Mutations in a minibinder against an Alteromonadaceae lipoprotein

The binder covered a largely hydrophobic surface formed by several helices of a lipoprotein from Alteromonadaceae, with lysines along one edge and glutamates along another. The second helix of the 70-residue binder made most of the contacts, flanked by the first and third. All structures were computed, and every statement about binding rests on a prediction, not a measurement.

Target sequence: MNKKLLITAVLTSAFLMACSKPNPIHEAMESMGDTYKSLKQAETVADKQQLIAQLEEHVLFAKQQKVKAEDQANYDEGMEKLLGEIQAIKLALSQGNIENIKPQLKALHDIEEEYHELLGVEEH

Starting binder sequence: DPDEELAEFERMLEEFLEADDDDDDDELEEAVLDIIMFLFVMANAANGGRPEEAWRIFERFRRRRRARRQ

Predicted structure:
């Protein structure tokens, strides 16, 4: 019993860990989580600009993900719109408008609503 | 594995709630959070996951975050 249980646990753990070639999305998610936590501690505009540039790199890496062919166009379009808003945020920071990015935040929310409909996700 | 992806997403959001003890949220932090959430939901949907559940997890997190800031 113990050996059968140990083998099952090892195989399950190895499968979860050995899944296993880099997945750009998983790597991007971990890195962006770290970026969010670092942003909470950033004290200067220059530090915030660097963190937003890192965020952009992570999204670009995730965009390389090959997904199901039927979903690839929607995935690519969504990532392109996301990158467009990141570019708009970077521009605002370079112009000293760090405290006035409400237009960019609204644009992100509009993108989210658009893709709720495209993904067939219905809210009550 | 869609169920493990959702659990990892929820665990990451719990870490964010713990990091949000400061009430010094600005719109840039909100934008980054939205970017992260959108990427996950799109990737989850494109990989045959459960995007409705991913959105629900995200909205629950946002409600909890707002409640802590009051």
């Amino acid at each position: 019993m113990n050996k059968k249980l140990l083998i099952t646990a090892v195989l399950t753990s190895a499968f979860l860990m050995a899944c296993s070639k880099p997945n750009p999305i998983h790597e991007a998610m971990e890195s962006m989580g770290d970026t969010y936590k670092s942003l909470k501690q950033a004290e200067t505009v220059a530090d915030k600009q660097q963190l937003i540039a890192q965020l952009e790199e992570h999204v670009l890496f995730a965009k390389q993900q090959k997904v199901k062919a039927e979903d690839q166009a929607n995935y690519d379009e969504g990532m392109e719109k996301l990158l467009g808003e990141i570019q708009a945020i970077k521009l605002a920071l370079s112009q000293g408008n760090i405290e006035n990015i409400k237009p960019q935040l609204k644009a992100l929310h509009d993108i989210e609503e658009e893709y709720h409909e495209l993904l067939g996700v219905e809210e009550h | 594995d869609p169920d493990e992806e959702l659990a990892e997403f929820e665990r990451m959001l719990e870490e964010f709630l713990e990091a949000d003890d400061d009430d010094d949220d600005d719109e840039l932090e909100e934008a980054v959070l939205d970017i992260i959430m959108f990427l996950f939901v799109m990737a989850n949907a494109a990989n045959g996951g459960r995007p409705e559940e991913a959105w629900r997890i995200f909205e629950r997190f946002r409600r909890r975050r707002r409640a802590r800031r009051q």

Each round mutated the reference, meaning the best binder so far, which at first was the starting design.

Round 1. F9Q replaced a first-helix phenylalanine that rested on target M29. Predicted binding was reduced. The glutamine still reached M29 and also met target I25, but its polar amide was probably a poorer partner for these hydrophobic side chains than the ring had been.

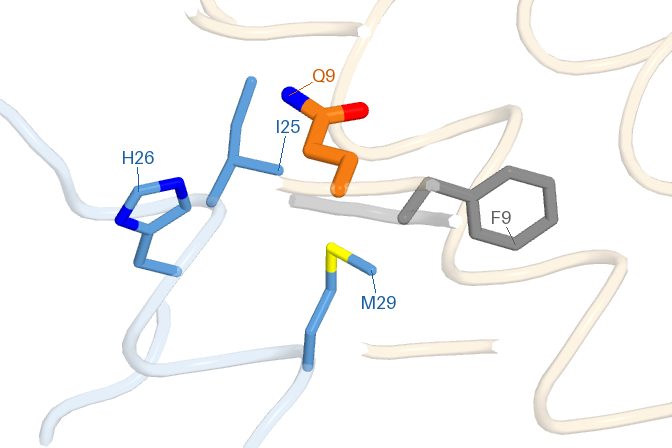
F9Q beside target I25, H26 and M29, with the old side chain in gray, the new one in orange and target residues in blue. The close-ups each come from a single predicted structure, whose polar contacts are dashed; the description keeps to bonds found in a majority of the models.

Round 2. E5A removed a glutamate with no stable target contact, and W55R replaced a third-helix tryptophan lying against target E112, H116 and V121. The modelled interaction got weaker. The arginine formed a salt bridge to E112 and a hydrogen bond to H116 but left V121. These bonds may not have repaid the loss of the broad ring, although E5A could also have been responsible.

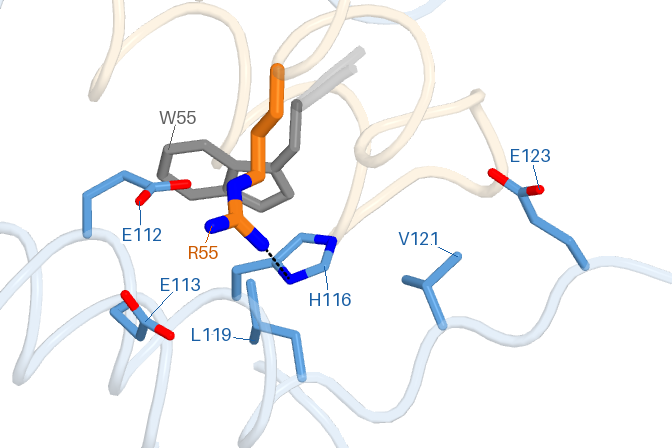
W55R among target residues including E112, H116 and V121.

Round 3. L39V shortened a second-helix leucine that contacted target M32, V59 and A62. The result was a predicted gain, and the mutation was carried forward. Valine kept M32 and exchanged the other two for target M79, while binder L28 and M42 picked up target L93 and L119, respectively. The smaller side chain may have let the helix settle more snugly.

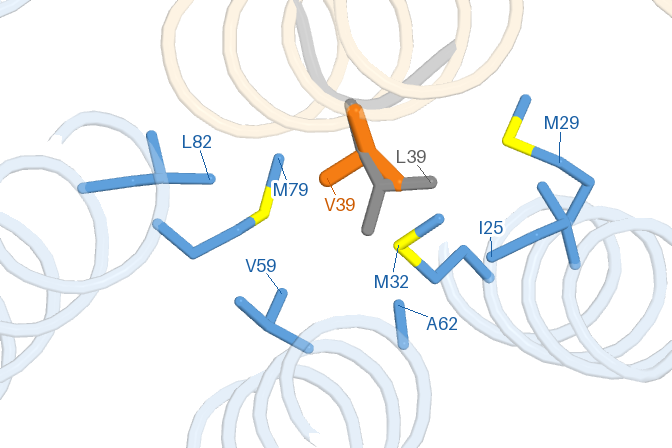
L39V with nearby target residues, including M32, V59, A62 and M79.

Round 4. F38L removed a second-helix ring seated among target G78, L82, I111, E112 and Y115. Predicted binding was about unchanged, and the mutation was not kept. Leucine lost G78 and Y115 but held the rest, and binder M42 now reached G78, which may have compensated.

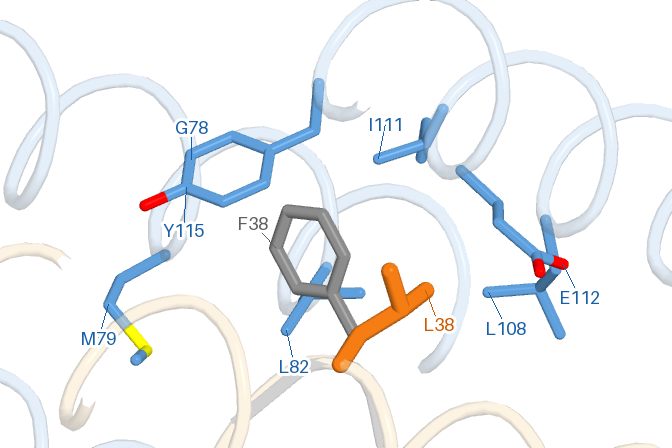
F38L at the target site that includes G78, L82, I111, E112 and Y115.

Round 5. E8D shortened a glutamate hydrogen-bonded to target H26, and N47L replaced a second-helix asparagine that only grazed target K66, V67 and K68. The pair was predicted to be roughly neutral, so the reference stood. The aspartate touched H26 without the hydrogen bond, and the leucine lay against target Q65 and V67. The added contact brought no evident net benefit.

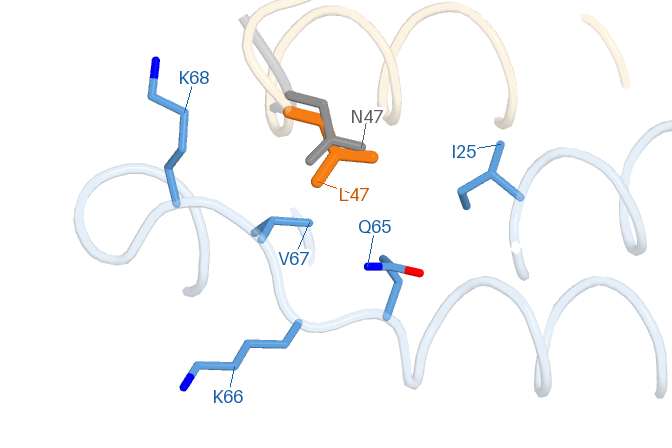
N47L near target I25 and the loop from Q65 to K68.

Round 6. M12E replaced a first-helix methionine touching target M29, and E52R reversed a third-helix charge beside target V121. A large predicted loss followed. The arginine gained a salt bridge to target E123, but the new glutamate left M29 and sat near target E30. Trading hydrophobic contact for repulsion was a plausible cause, though neither mutation was tested alone.

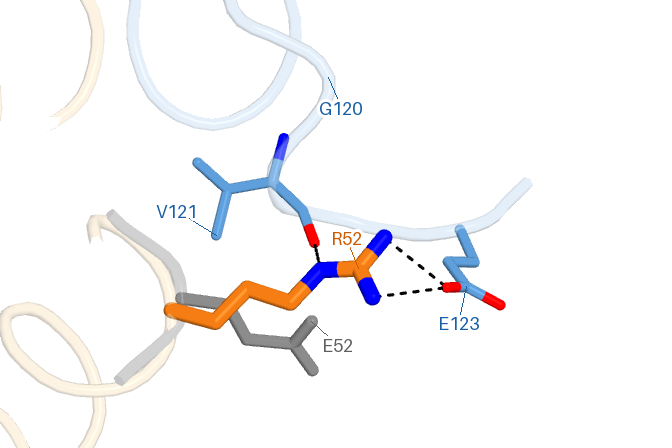
E52R beside target G120, V121 and E123.

Round 7. L33Y enlarged a second-helix leucine lying on target Y36. A46S added a hydroxyl to an alanine that touched target V67 and Y75 and shared a backbone hydrogen bond with target K68. By the model, this variant was less likely to bind. Both positions kept their partners, but binder F9 lost target M29 and binder F16 lost target K37, suggesting that the first helix had shifted.

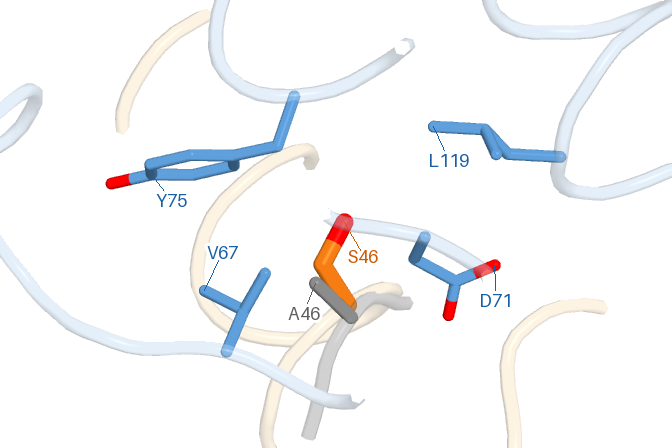
A46S with target V67, D71, Y75 and L119.

Round 8. F38L, at the ring contacting target G78, L82, I111, E112 and Y115, was combined with P51L, at a third-helix proline against target V121. Predicted binding fell sharply. Binder L38 retained only L82 and E112, and binder L51 met target L119 instead of V121. Since F38L alone had been about neutral, the proline replacement or the combination was probably to blame.

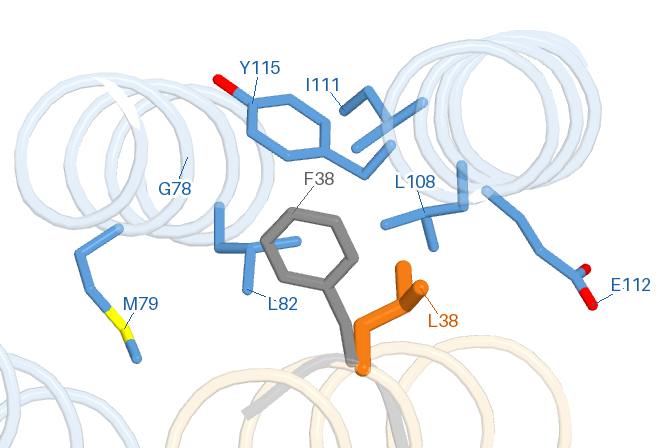
F38L surrounded by target residues including L82, I111, E112 and Y115.

Round 9. E8H replaced the glutamate bonded to target H26, and A46Q lengthened the alanine beside target V67, K68 and Y75. Together they were predicted to be deleterious. The histidine touched H26 and hydrogen-bonded to target E30, while the glutamine lost both Y75 and the backbone bond to K68. A long side chain may have hindered close approach to that target loop.

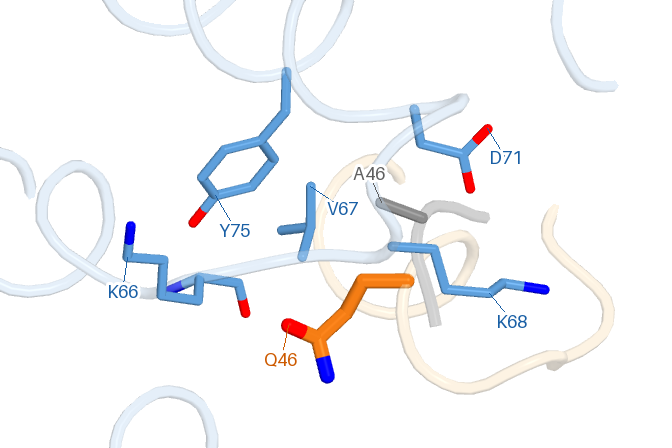
A46Q near target K66, V67, K68, D71 and Y75.

Round 10. L33A trimmed the leucine on target Y36, and A43M extended a second-helix alanine touching target I25. The modelled interaction weakened. The new alanine still met Y36 and the methionine added target F61 and A62, but binder E15 lost its salt bridge to target K37. Thinner cover of Y36 or crowding by the methionine could have explained the loss.

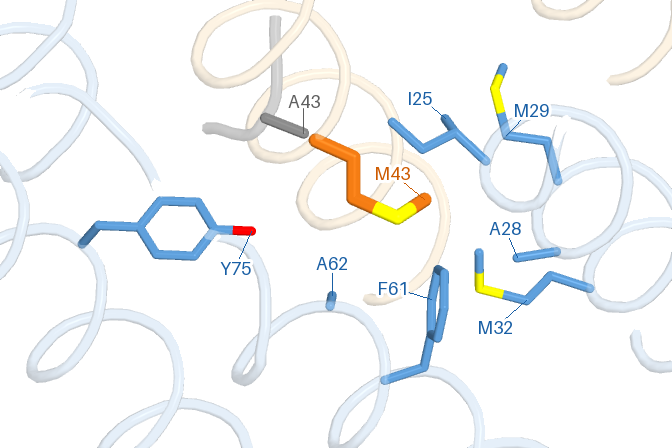
A43M among target residues including I25, F61 and A62.

Round 11. E5N changed a glutamate that hardly reached target N23, and L33T changed the leucine against target Y36. Predicted binding was greatly reduced. The asparagine brushed target H26 and the threonine stayed on Y36, so the contacts explained little. Threonine is more polar than leucine and less suited to helices, which may have mattered.

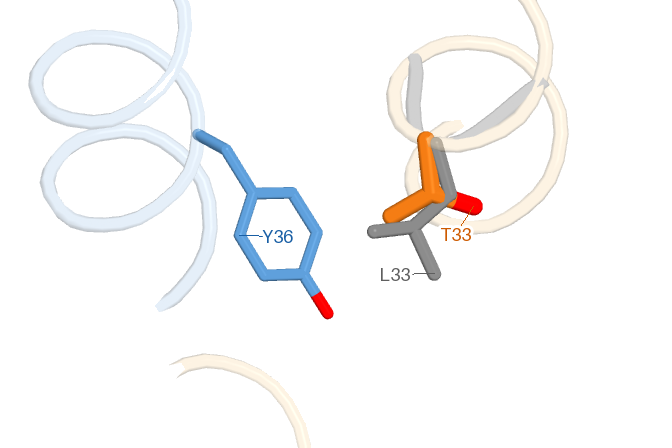
L33T next to target Y36.

Round 12. L33H replaced the same leucine on target Y36, and E52R replaced the glutamate against target V121. The model made this variant far less likely to bind. Histidine remained on Y36, while arginine bonded to the backbone of target G120 and V121 and formed a salt bridge with target E123. Binder E8, F9 and F16 lost contacts, which may have outweighed those additions.

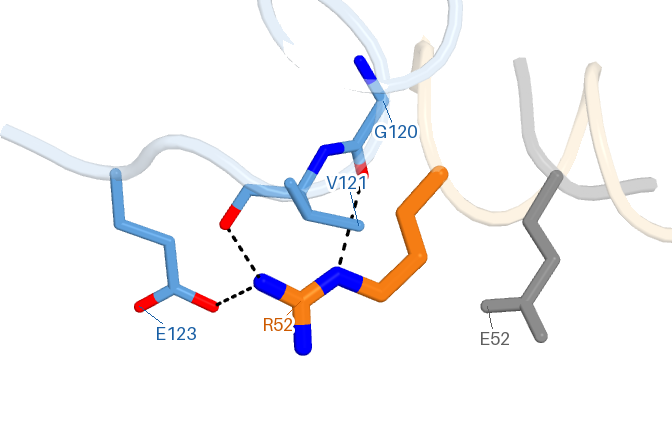
E52R with the target loop residues G120, V121 and E123.

Round 13. E8D, this time alone, shortened the glutamate hydrogen-bonded to target H26. It was predicted to be about neutral and was not retained. The aspartate had no lasting target contact, suggesting that the hydrogen bond contributed little.

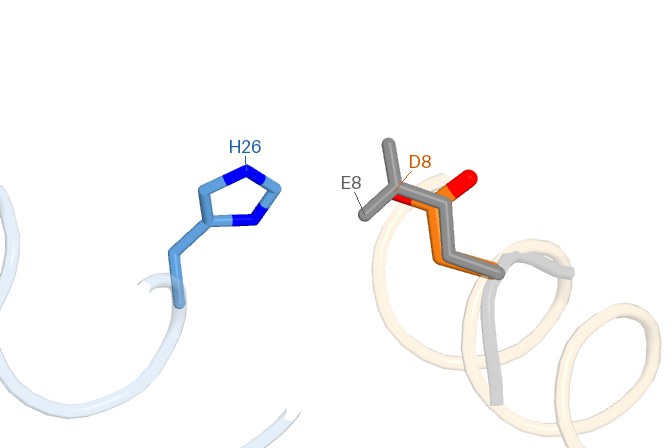
E8D near target H26.

Round 14. F16N removed a first-helix ring spanning target G33, Y36 and K37, and A43V enlarged the alanine on target I25. This gave a predicted loss. Asparagine kept only K37, whereas valine held I25 and added target Y75. Lost aromatic packing was a likely cause, although extra bulk at binder position 43 could have contributed.

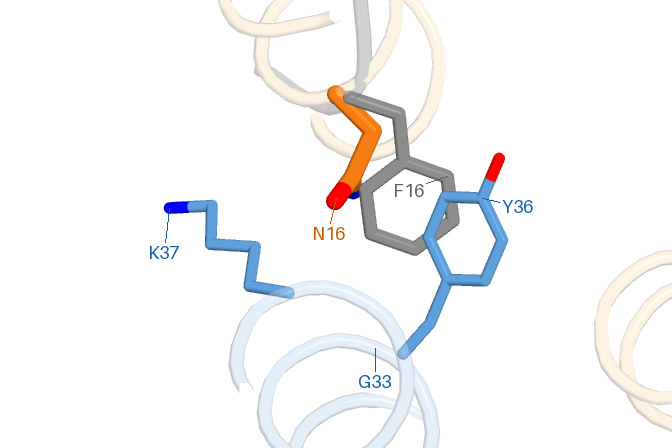
F16N beside target G33, Y36 and K37.

Round 15. E5K reversed the charge of the glutamate skimming target N23, and M37V shortened a second-helix methionine lying against target E112. The modelled interaction became much weaker. Neither new residue held a target contact, and binder F9, E15 and F16 also lost interactions. Valine's shorter reach and lower helix propensity may have contributed, as may a displaced first helix.

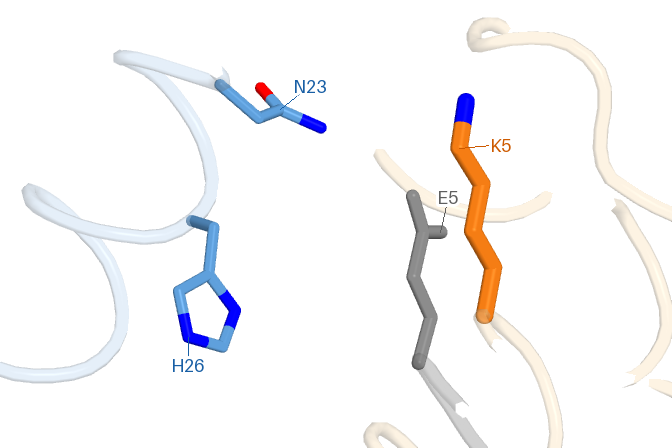
E5K with target N23 and H26.

Round 16. N47L replaced the asparagine at the fringe of target K66, V67 and K68, and W55R replaced the tryptophan on target E112, H116 and V121. Predicted binding improved, and both joined L39V in the reference. The leucine settled against target Q65 and V67, while the arginine made only glancing contacts. Binder V41 now met H116 and V121, and binder D34 no longer sat close to the like-charged E112. Added packing and less repulsion may have helped, but neither mutation could be credited alone, as each had appeared earlier without a gain.

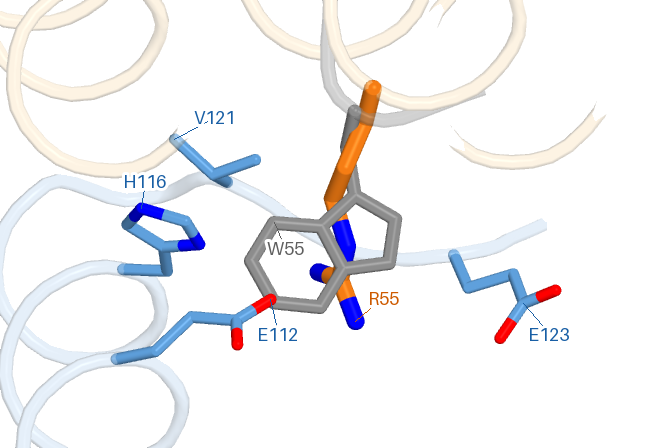
W55R near target E112, H116, V121 and E123.

Round 17. M37Q and F40Y added polar groups to second-helix residues touching target E112 and M29, respectively. The pair was predicted to be strongly deleterious. Glutamine hydrogen-bonded to E112 and tyrosine stayed on M29, while binder L47 lost target Q65. The cost of stripping water from an amide or hydroxyl may have exceeded the value of the new bond.

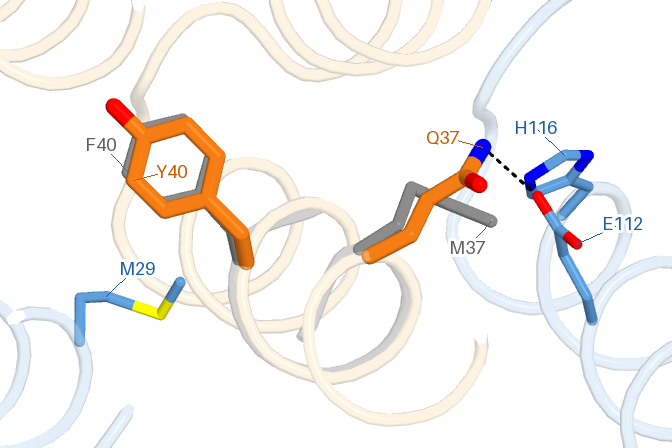
M37Q and F40Y with target M29, E112 and H116.

Round 18. A19P changed a first-helix alanine in marginal contact with target K40, and F38M replaced the ring among target G78, L82, I111, E112 and Y115. The predicted loss was large. Proline made no stable contact, methionine held only L82 and E112, and binder I35 lost L82. Proline may have distorted its helix, or methionine may have filled the site poorly.

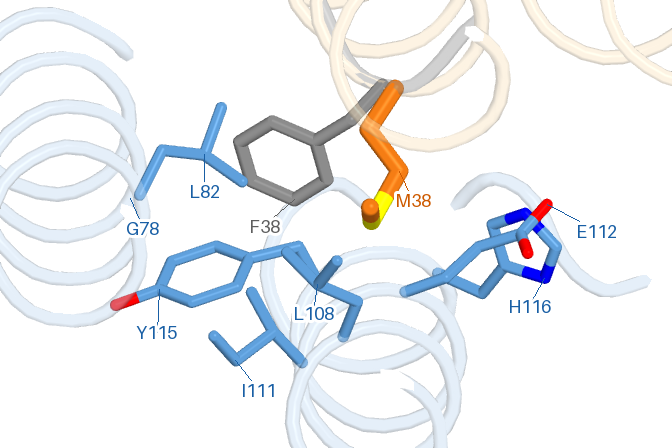
F38M among target residues including G78, L82, I111, E112 and Y115.

The best design overall came from round 16 and carried L39V, N47L and W55R. Its predicted binding was far better than that of the starting design, and its interface was modelled with confidence.

Final binder sequence: DPDEELAEFERMLEEFLEADDDDDDDELEEAVLDIIMFVFVMANAALGGRPEEARRIFERFRRRRRARRQ

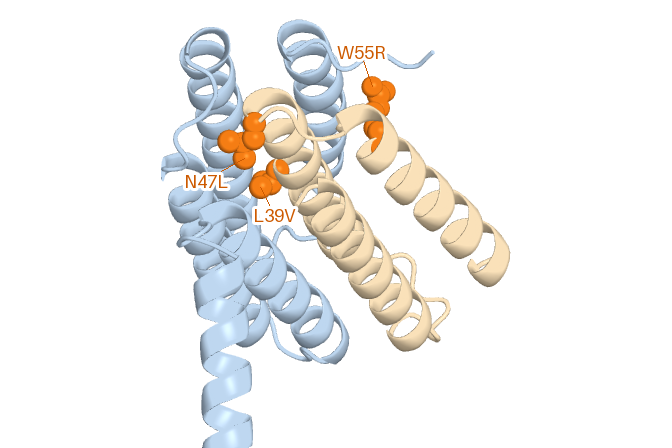
The final complex, with the target in pale blue, the binder in pale orange and side chains that differ from the start as orange spheres.

The predictions favored a binder with a hydrophobic central helix. Binder L28, V32, I35 and I36, never varied here, covered target residues including M29, M32, I52, L55 and L82. Valine was preferred to leucine at binder position 39, facing target M32 and M79. Position 38 suited a large hydrophobic residue, with leucine tolerated as a lone replacement for phenylalanine. Binder L47, against the target loop at Q65 and V67, was favored together with R55. At the edge, acidic binder residues 15, 20, 26, 27 and 29 paired with target lysines 37, 40, 48 and 102.

The predictions also favored keeping binder F9 on target M29. Less certainly, because the mutations came in pairs, they favored keeping the binder's hydrophobic M12, F16, L33, M37 and F40, its small A43 and A46, and P51. They argued against polar replacements at those hydrophobic positions, an acid near target E30 and proline at binder position 19. Variants that added salt bridges to target E112 or E123 all had reduced predicted binding, so preserving close hydrophobic packing appeared to be the safer priority.